# Side-chain changes at a nanobody interface with an HdeA family protein

An arginine projects from a helix of the target, an HdeA family protein from Hyphomicrobiales, with a lysine one turn away. Beside this basic pair lie a hydrophobic patch and several aspartates. All structures and changes in binding described here came from computation, and none was measured.

Target sequence: MTGRFPKIALAAFAGLACALPAAAQDEPVINMQDIDCRTMLKMGGDEQAYTLLYFHGYVSGTKADMVFNGPAFREATDKIMDFCIDNPSAALMEGFEKNR

Starting nanobody: QVQLVQSGGGLVQAGGSLRLSCAASVRVSDLLYVGWYRQAPGKQRELVADIFPKGDTDYADSGKGRFTISRDNAKNTVYLQMNRLKPEDTAVYYCHAILDYRTQESAWGQGTQVTVSS

Predicted complex (target, then binder):
């Protein structure tokens, strides 16, 4: 489709003068203990869902619980969201500890 | 669908004050989150202040001590009071509200320009 020559862009040499690497934008390394409710509540929908699912998976793992119970997870998630709305400065894990 | 209508803003001298308003199409007491954000030309949108239903607030360092977010249920409006304004506060300001996290029902206000002259 776009028959481009990536090597031709090198001949422009503008990259040598103008661009800094975006190293400060590397993929984040985050400790789950450092995620608070305020941060979770402000996440975009996909990120929020993945974060909540990751926490659910962690908690199920610590309990050696291999059963995926969709209705129970939905109910627990609703309670976790309510907890977080009321306690935005609390650790997200505290919401899971109280409702899983 | 939640609609947010902003008012306030404008041109002010450094050291002055402005109050931004964000009127909601639903009761503001039913909002699960309201945040004020700003975006200067060529910069990313950044959080300025937010407020949760039980009154918990947080402020970005850039406005801490100068800005106050508040909610007025009688007027169905959320405010951002901005004191001791600096030229660096020049930006378009937006309010953002979340009504329901499960359905992701939320809205952004239309934006209001704040210009602080030196």
């Amino acid at each position: 489709m776009t028959g481009r020559f990536p090597k031709i862009a090198l001949a422009a040499f503008a990259g040598l003068a103008c661009a800094l690497p975006a190293a400060a934008q590397d993929e984040p390394v985050i400790n789950m203990q450092d995620i608070d409710c305020r941060t979770m509540l402000k996440m975009g929908g996909d990120e929020q869902a993945y974060t909540l699912l990751y926490f659910h998976g962690y908690v199920s793992g610590t309990k050696a619980d291999m059963v995926f119970n969709g209705p129970a997870f939905r109910e627990a998630t609703d309670k976790i969201m309510d907890f977080c709305i009321d306690n935005p400065s609390a650790a997200l894990m505290e919401g899971f500890e109280k409702n899983r | 669908q939640v609609q947010l209508v902003q008012s306030g803003g404008g041109l002010v001298q450094a050291g002055g004050s402005l109050r931004l308003s964000c009127a909601a199409s639903v009761r503001v007491s039913d909002l699960l989150y309201v945040g004020w954000y700003r975006q200067a030309p060529g910069k990313q949108r950044e959080l300025v202040a937010d407020i949760f239903p039980k009154g918990d607030t947080d402020y970005a360092d850039s406005g801490k001590g100068r800005f106050t977010i508040s909610r007025d249920n009688a007027k169905n409006t959320v405010y951002l009071q901005m004191n001791r304004l600096k030229p660096e506060d020049t930006a378009v300001y937006y309010c953002h509200a979340i009504l329901d996290y499960r359905t992701q029902e939320s809205a952004w206000g239309q934006g209001t320009q704040v210009t602080v002259s030196s």

In the starting model, the binder's CDR2 loop paired Asp50 with target Arg38 and Lys42, and set Phe52 against target Arg38, Leu41 and Pro88. From CDR3, Tyr101 covered target Leu41, Met81 and Ile85. Each step mutated the baseline, the best design up to that point, and was compared with it. Residues belong to the binder unless assigned to the target.

## The hydrophobic patch and adjoining CDR2 contacts

Step 1, p.Leu32Asn/p.Tyr101Trp, was predicted to leave binding about the same. In CDR1, Asn32 grazed target Ile85 as leucine had. The larger ring of Trp101 still met target Leu41 and Ile85 but no longer Met81, so its extra surface brought no evident gain. The baseline was unchanged.

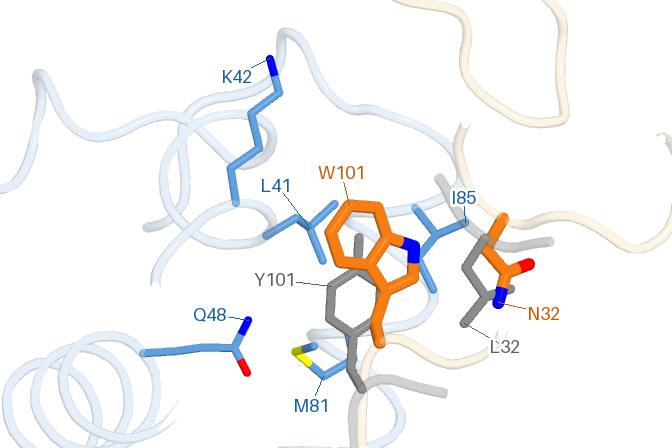
Mutations p.Leu32Asn/p.Tyr101Trp near target Leu41, Met81 and Ile85, with old side chains in gray, new ones in orange and target residues in blue. Only one of the repeated predictions is pictured each time, with dashes for its possible hydrogen bonds; the discussion ignores those that don't recur across predictions.

In step 2, p.Asp50Asn/p.Phe52Trp was predicted to weaken binding and was discarded. The variant could not be placed reliably on the target. Asparagine lacks the charge behind the salt bridges to target Arg38 and Lys42, and tryptophan may have fitted the phenylalanine's site poorly. Either could have contributed.

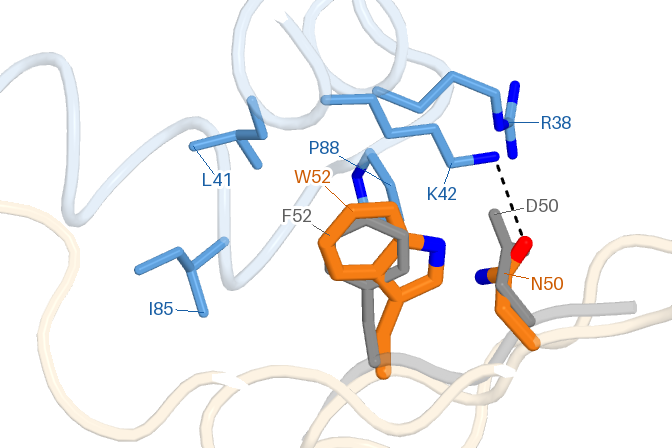
Mutations p.Asp50Asn/p.Phe52Trp with target Arg38, Leu41, Lys42 and Pro88.

Step 3 introduced p.Leu32Tyr/p.Pro53Val, which weakened predicted binding. Pro53 of CDR2 had rested on target Ile85, with Leu32 just reaching the same residue. The variant gave no trustworthy binding geometry, leaving crowding by tyrosine or a change in loop shape as conjectures. Neither mutation was kept.

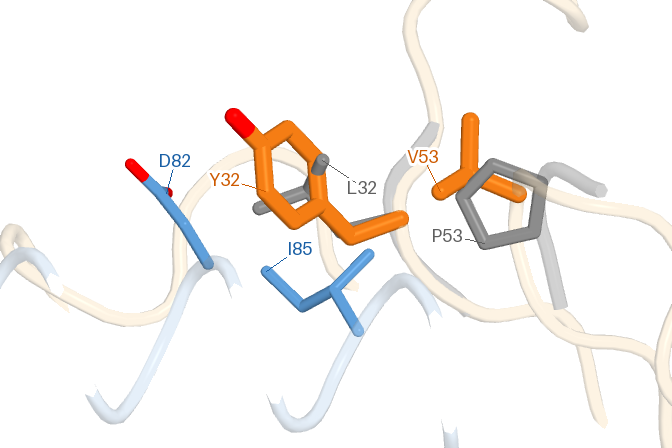
Mutations p.Leu32Tyr/p.Pro53Val superimposed on the baseline pose, beside target Asp82 and Ile85.

The step 4 pair, p.Pro53Ile/p.Asp58Leu, was predicted to strengthen binding and became the baseline. Leu58 lay against target Arg38 as aspartate had, whereas Ile53 only brushed target Ile85. Framework Tyr37 gained a hydrogen bond to target Lys42, and Gln104 of CDR3 met target Gly45 and hydrogen-bonded to its backbone. Packing was lost between Lys54 and target Asp86, and between Tyr101 and target Leu41. The new hydrogen bonds may have outweighed these losses, but neither mutation could be credited alone.

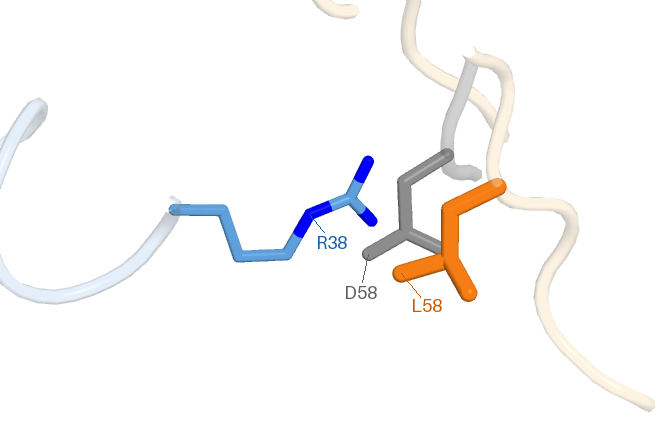
Mutation p.Asp58Leu beside target Arg38.

Step 5, p.Leu32Tyr/p.Tyr101Asn, was predicted to weaken binding greatly and was dropped. In the baseline, both residues touched target Ile85, and Tyr101 also covered target Met81. No dependable pose emerged for the variant. A small, polar asparagine would probably cover this hydrophobic surface poorly, although Tyr32 may have shared the blame.

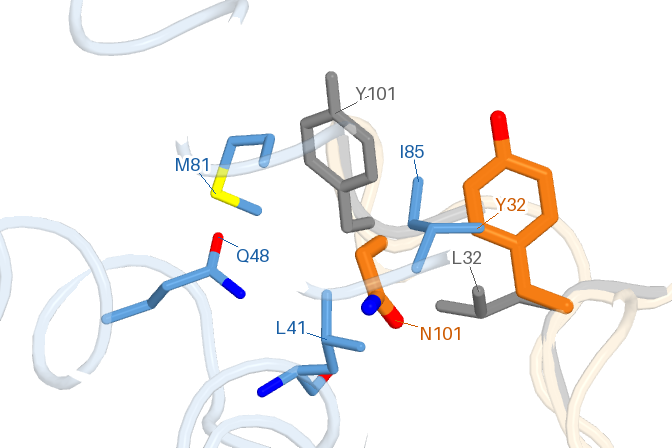
Mutations p.Leu32Tyr/p.Tyr101Asn overlaid on the baseline pose, with target Leu41, Met81 and Ile85.

## Around target Arg38 and Lys42

In step 6, p.Tyr33Lys sharply weakened predicted binding and was rejected. The CDR1 tyrosine had lain against target Lys42, whereas the position of its replacement remained uncertain. An aromatic ring suits the long hydrocarbon stem of a lysine, and the mutation plausibly traded that packing for repulsion between positive charges.

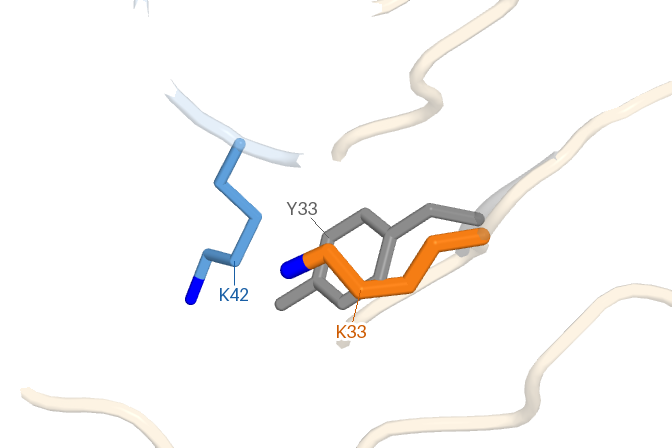
Mutation p.Tyr33Lys placed on the baseline pose, next to target Lys42.

Step 7 combined p.Asp50Arg/p.Tyr101Asn, and predicted binding became far weaker. Asp50 had formed a salt bridge with target Arg38, and Tyr101 had covered target Meth81 and Ile85. Without a reliable model of the complex, the likely causes were a positive charge facing the basic pair and the loss of an aromatic ring. The baseline stood.

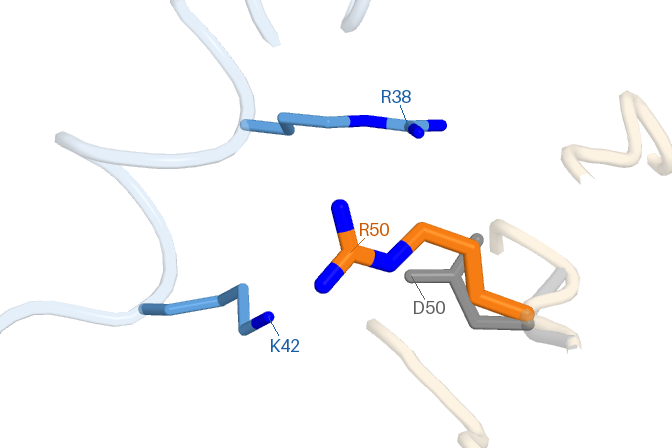
Mutation p.Asp50Arg superimposed on the baseline pose, with target Arg38 and Lys42.

Step 8, p.Leu58Glu, was predicted to weaken binding, so leucine stayed. Glutamate preserved the packing against target Arg38 and added salt bridges to target Arg38 and Lys42. The packing lost in step 4 also returned, but Tyr37 lost its hydrogen bond to target Lys42. That loss, or the cost of stripping water from another carboxylate, may have exceeded the value of the new salt bridges.

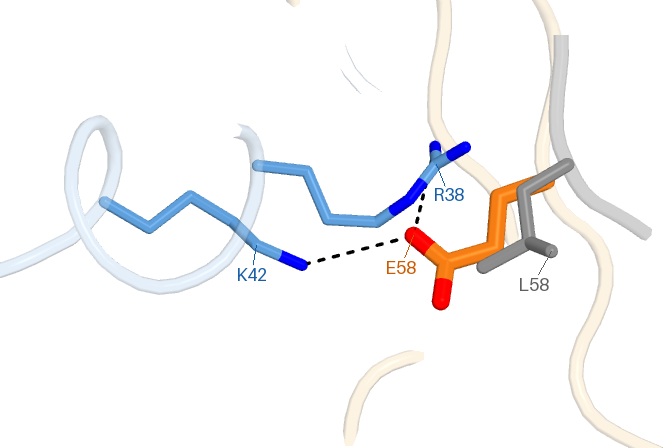
Mutation p.Leu58Glu with target Arg38 and Lys42.

## The CDR3 contacts

In step 9, p.Tyr101Trp was predicted to strengthen binding and was carried forward. Tyrosine had contacted target Met81 and Ile85, while tryptophan retained only the methionine, so the contacts did not explain the gain. The same mutation had brought no benefit in step 1, but there it accompanied p.Leu32Asn on a different baseline.

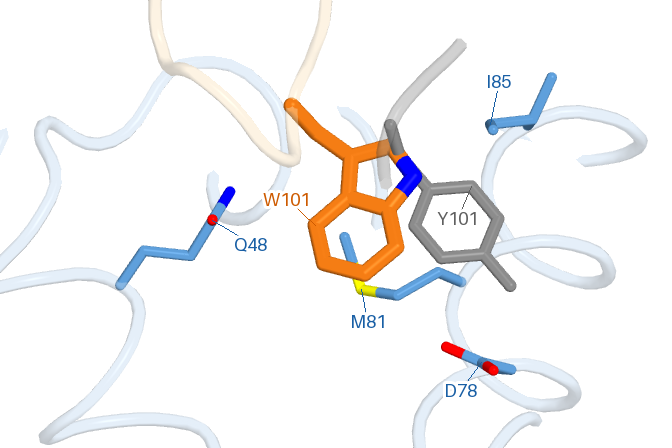
Mutation p.Tyr101Trp near target Asp78, Met81 and Ile85.

With p.Gln104Arg in step 10, binding was predicted to weaken. Gln104 had nestled against target Gly44 and Gly45, hydrogen-bonding to the latter's backbone and to target Gln48. Arginine replaced all this with a hydrogen bond to the backbone of target Met43. The shorter, neutral amide apparently fitted better and was retained.

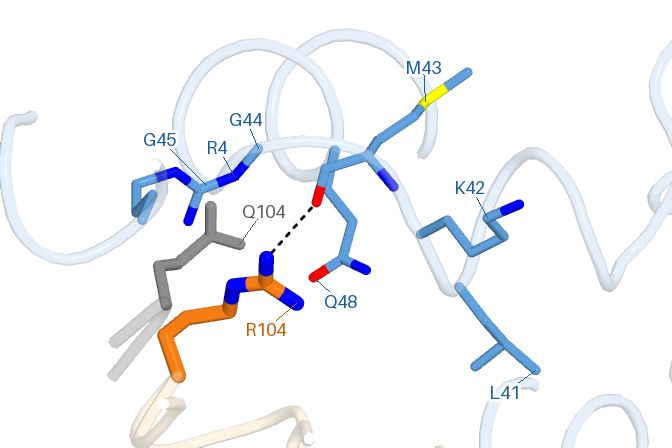
Mutation p.Gln104Arg with target Met43, Gly44, Gly45 and Gln48.

Step 11, p.Ile98Leu, made no appreciable difference to predicted binding and was not adopted. Isoleucine had leaned on target Lys42, whereas leucine only skimmed target Leu41. New packing of Asp50 against target Arg38, and of Trp101 against target Asp78, may have compensated.

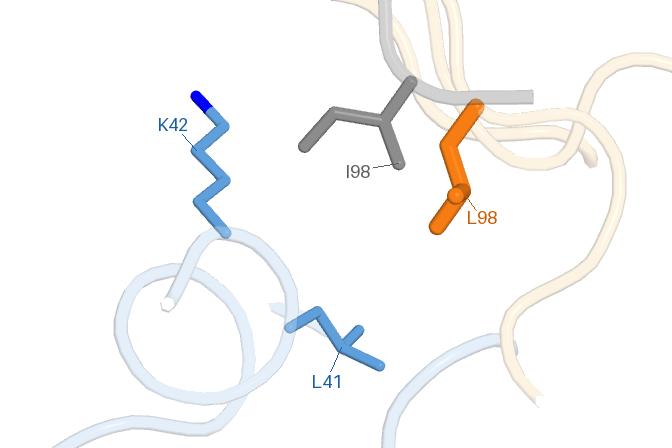
Mutation p.Ile98Leu beside target Leu41 and Lys42.

## Around target Leu41 and Ile85

In step 12, p.Phe52Trp was predicted to weaken binding severely, and phenylalanine was kept. Both rings contacted target Arg38, Leu41, Lys42 and Pro88, but with tryptophan the salt bridge from Asp50 to target Arg38 disappeared. The bulkier indole probably disturbed this neighboring charge pair while reaching no new partner.

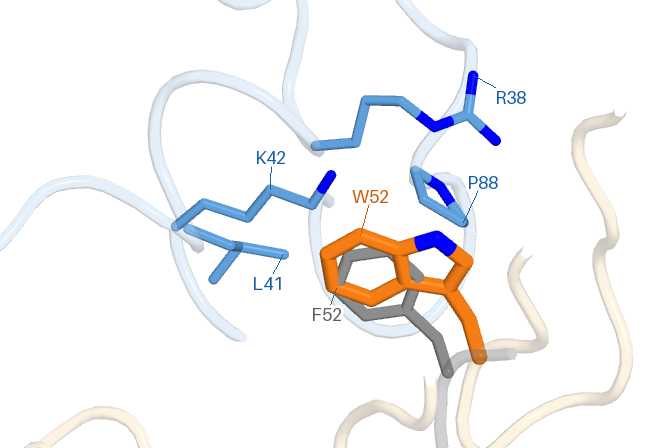
Mutation p.Phe52Trp among target Arg38, Leu41, Lys42 and Pro88.

Step 13, p.Leu32Asn/p.Ile98Leu, strengthened predicted binding, and both mutations entered the baseline. Asn32 maintained the contact with target Ile85, while Leu98 left target Lys42 and found no consistent partner. The binder shifted, bringing Asp50 against target Arg38 and Trp101 against target Asp78, with a hydrogen bond from Trp101 to target Asp82. Arg102 lost its salt bridge to target Asp78, and Gln104 its hydrogen bonds to target Gly45 and Gln48. Because p.Ile98Leu alone had been neutral on the same baseline, the gain seemed to require Asn32, possibly in cooperation with Leu98.

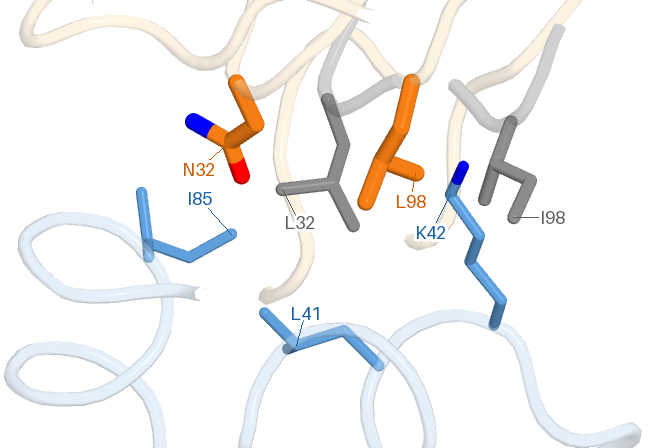
Mutations p.Leu32Asn/p.Ile98Leu with target Leu41, Lys42 and Ile85.

## The CDR2 face and the target's acidic edge

Step 14 introduced p.Asp50Gly, for which much weaker binding was predicted. Asp50 had packed against target Arg38 and formed salt bridges with both target Arg38 and Lys42. Glycine has no side chain to do either, and the variant had no well-defined pose. This single mutation gave the most direct evidence for the aspartate, which was retained.

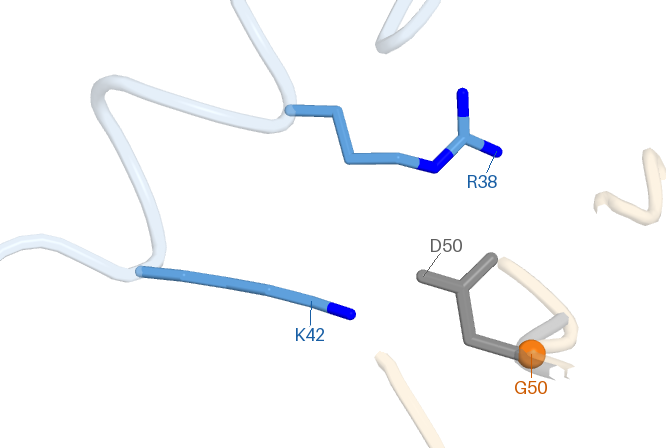
Mutation p.Asp50Gly overlaid on the baseline pose, with target Arg38 and Lys42.

In step 15, p.Asp50Leu/p.Leu58Met was predicted to weaken binding greatly and was set aside. Both original residues had contacted target Arg38, and their replacements could not be located with confidence. Leucine at position 50 offered bulk without charge, making the lost salt bridges the likeliest cause, although Met58 was not tested separately.

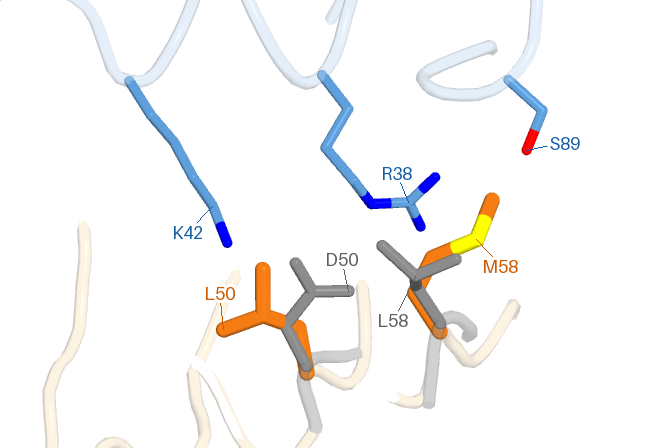
Mutations p.Asp50Leu/p.Leu58Met placed on the baseline pose, near target Arg38, Lys42 and Ser89.

The step 16 pair, p.Phe52Arg/p.Asp56Ser, caused a large drop in predicted binding and was not kept. Phe52 had occupied the space among target Arg38, Leu41, Lys42 and Pro88. Asp56 had formed a salt bridge with target Arg38, touched target Pro88 and hydrogen-bonded to target Ser89. The variant's placement was unresolved, but removing a ring and an acid while adding positive charge would be expected to suit this basic surface badly.

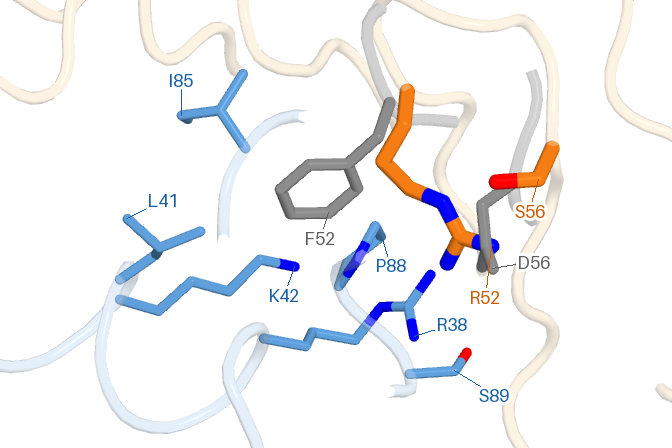
Mutations p.Phe52Arg/p.Asp56Ser superimposed on the baseline pose, with target Arg38, Lys42, Pro88 and Ser89.

Step 17, p.Ile53Trp/p.Arg102His, was predicted to weaken binding sharply, leaving the baseline in place. Trp53 settled against target Ile85, where isoleucine had only grazed target Ile85 and Asp86. His102, however, scarcely reached target Asp82, with which arginine had formed a salt bridge. Histidine is shorter and mostly uncharged, which could explain the loss, though a penalty from the bulky Trp53 was not excluded.

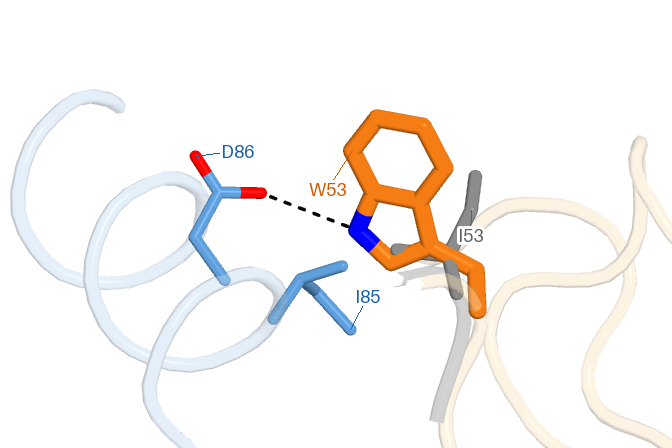
Mutation p.Ile53Trp beside target Ile85 and Asp86.

## The interface as a whole

The best design was that of step 13, carrying p.Leu32Asn/p.Pro53Ile/p.Asp58Leu/p.Ile98Leu/p.Tyr101Trp. Its interface was modelled with confidence, and it was predicted to bind far more strongly than the starting nanobody.

Final sequence: QVQLVQSGGGLVQAGGSLRLSCAASVRVSDLNYVGWYRQAPGKQRELVADIFIKGDTLYADSGKGRFTISRDNAKNTVYLQMNRLKPEDTAVYYCHALLDWRTQESAWGQGTQVTVSS

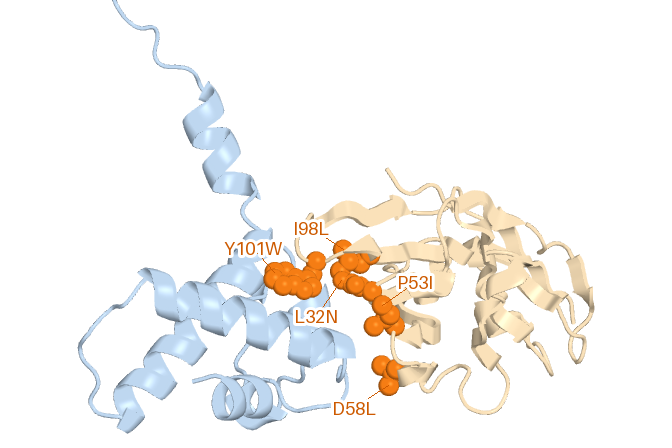
The final complex, with the target in pale blue, the binder in pale orange and side chains that differ from the start as orange spheres.

The predictions favored a binder that met target Arg38 and Lys42 with well-placed acids and aromatic rings. Asp50 paired with both, Asp56 reinforced the contact with the arginine, and Tyr33 and Tyr37 engaged the lysine. Phenylalanine suited position 52 better than tryptophan, and leucine suited position 58 better than glutamate. Along the target helix bearing Met81, Asp82 and Ile85, the preferred arrangement had tryptophan at 101 and asparagine at 32, the latter alongside Leu98. Arg102 and Lys54 supplied positive charges for target Asp82 and Asp86, respectively.

The predictions argued against removing the acid at 50, placing positive charge opposite the basic pair, enlarging the ring at 52 or putting arginine at 104. Asparagine at 101 and tyrosine at 32 also fared poorly, though each was tried only in paired mutations. Added salt bridges did not guarantee stronger predicted binding, and a side chain was best judged together with the neighboring contacts it preserved.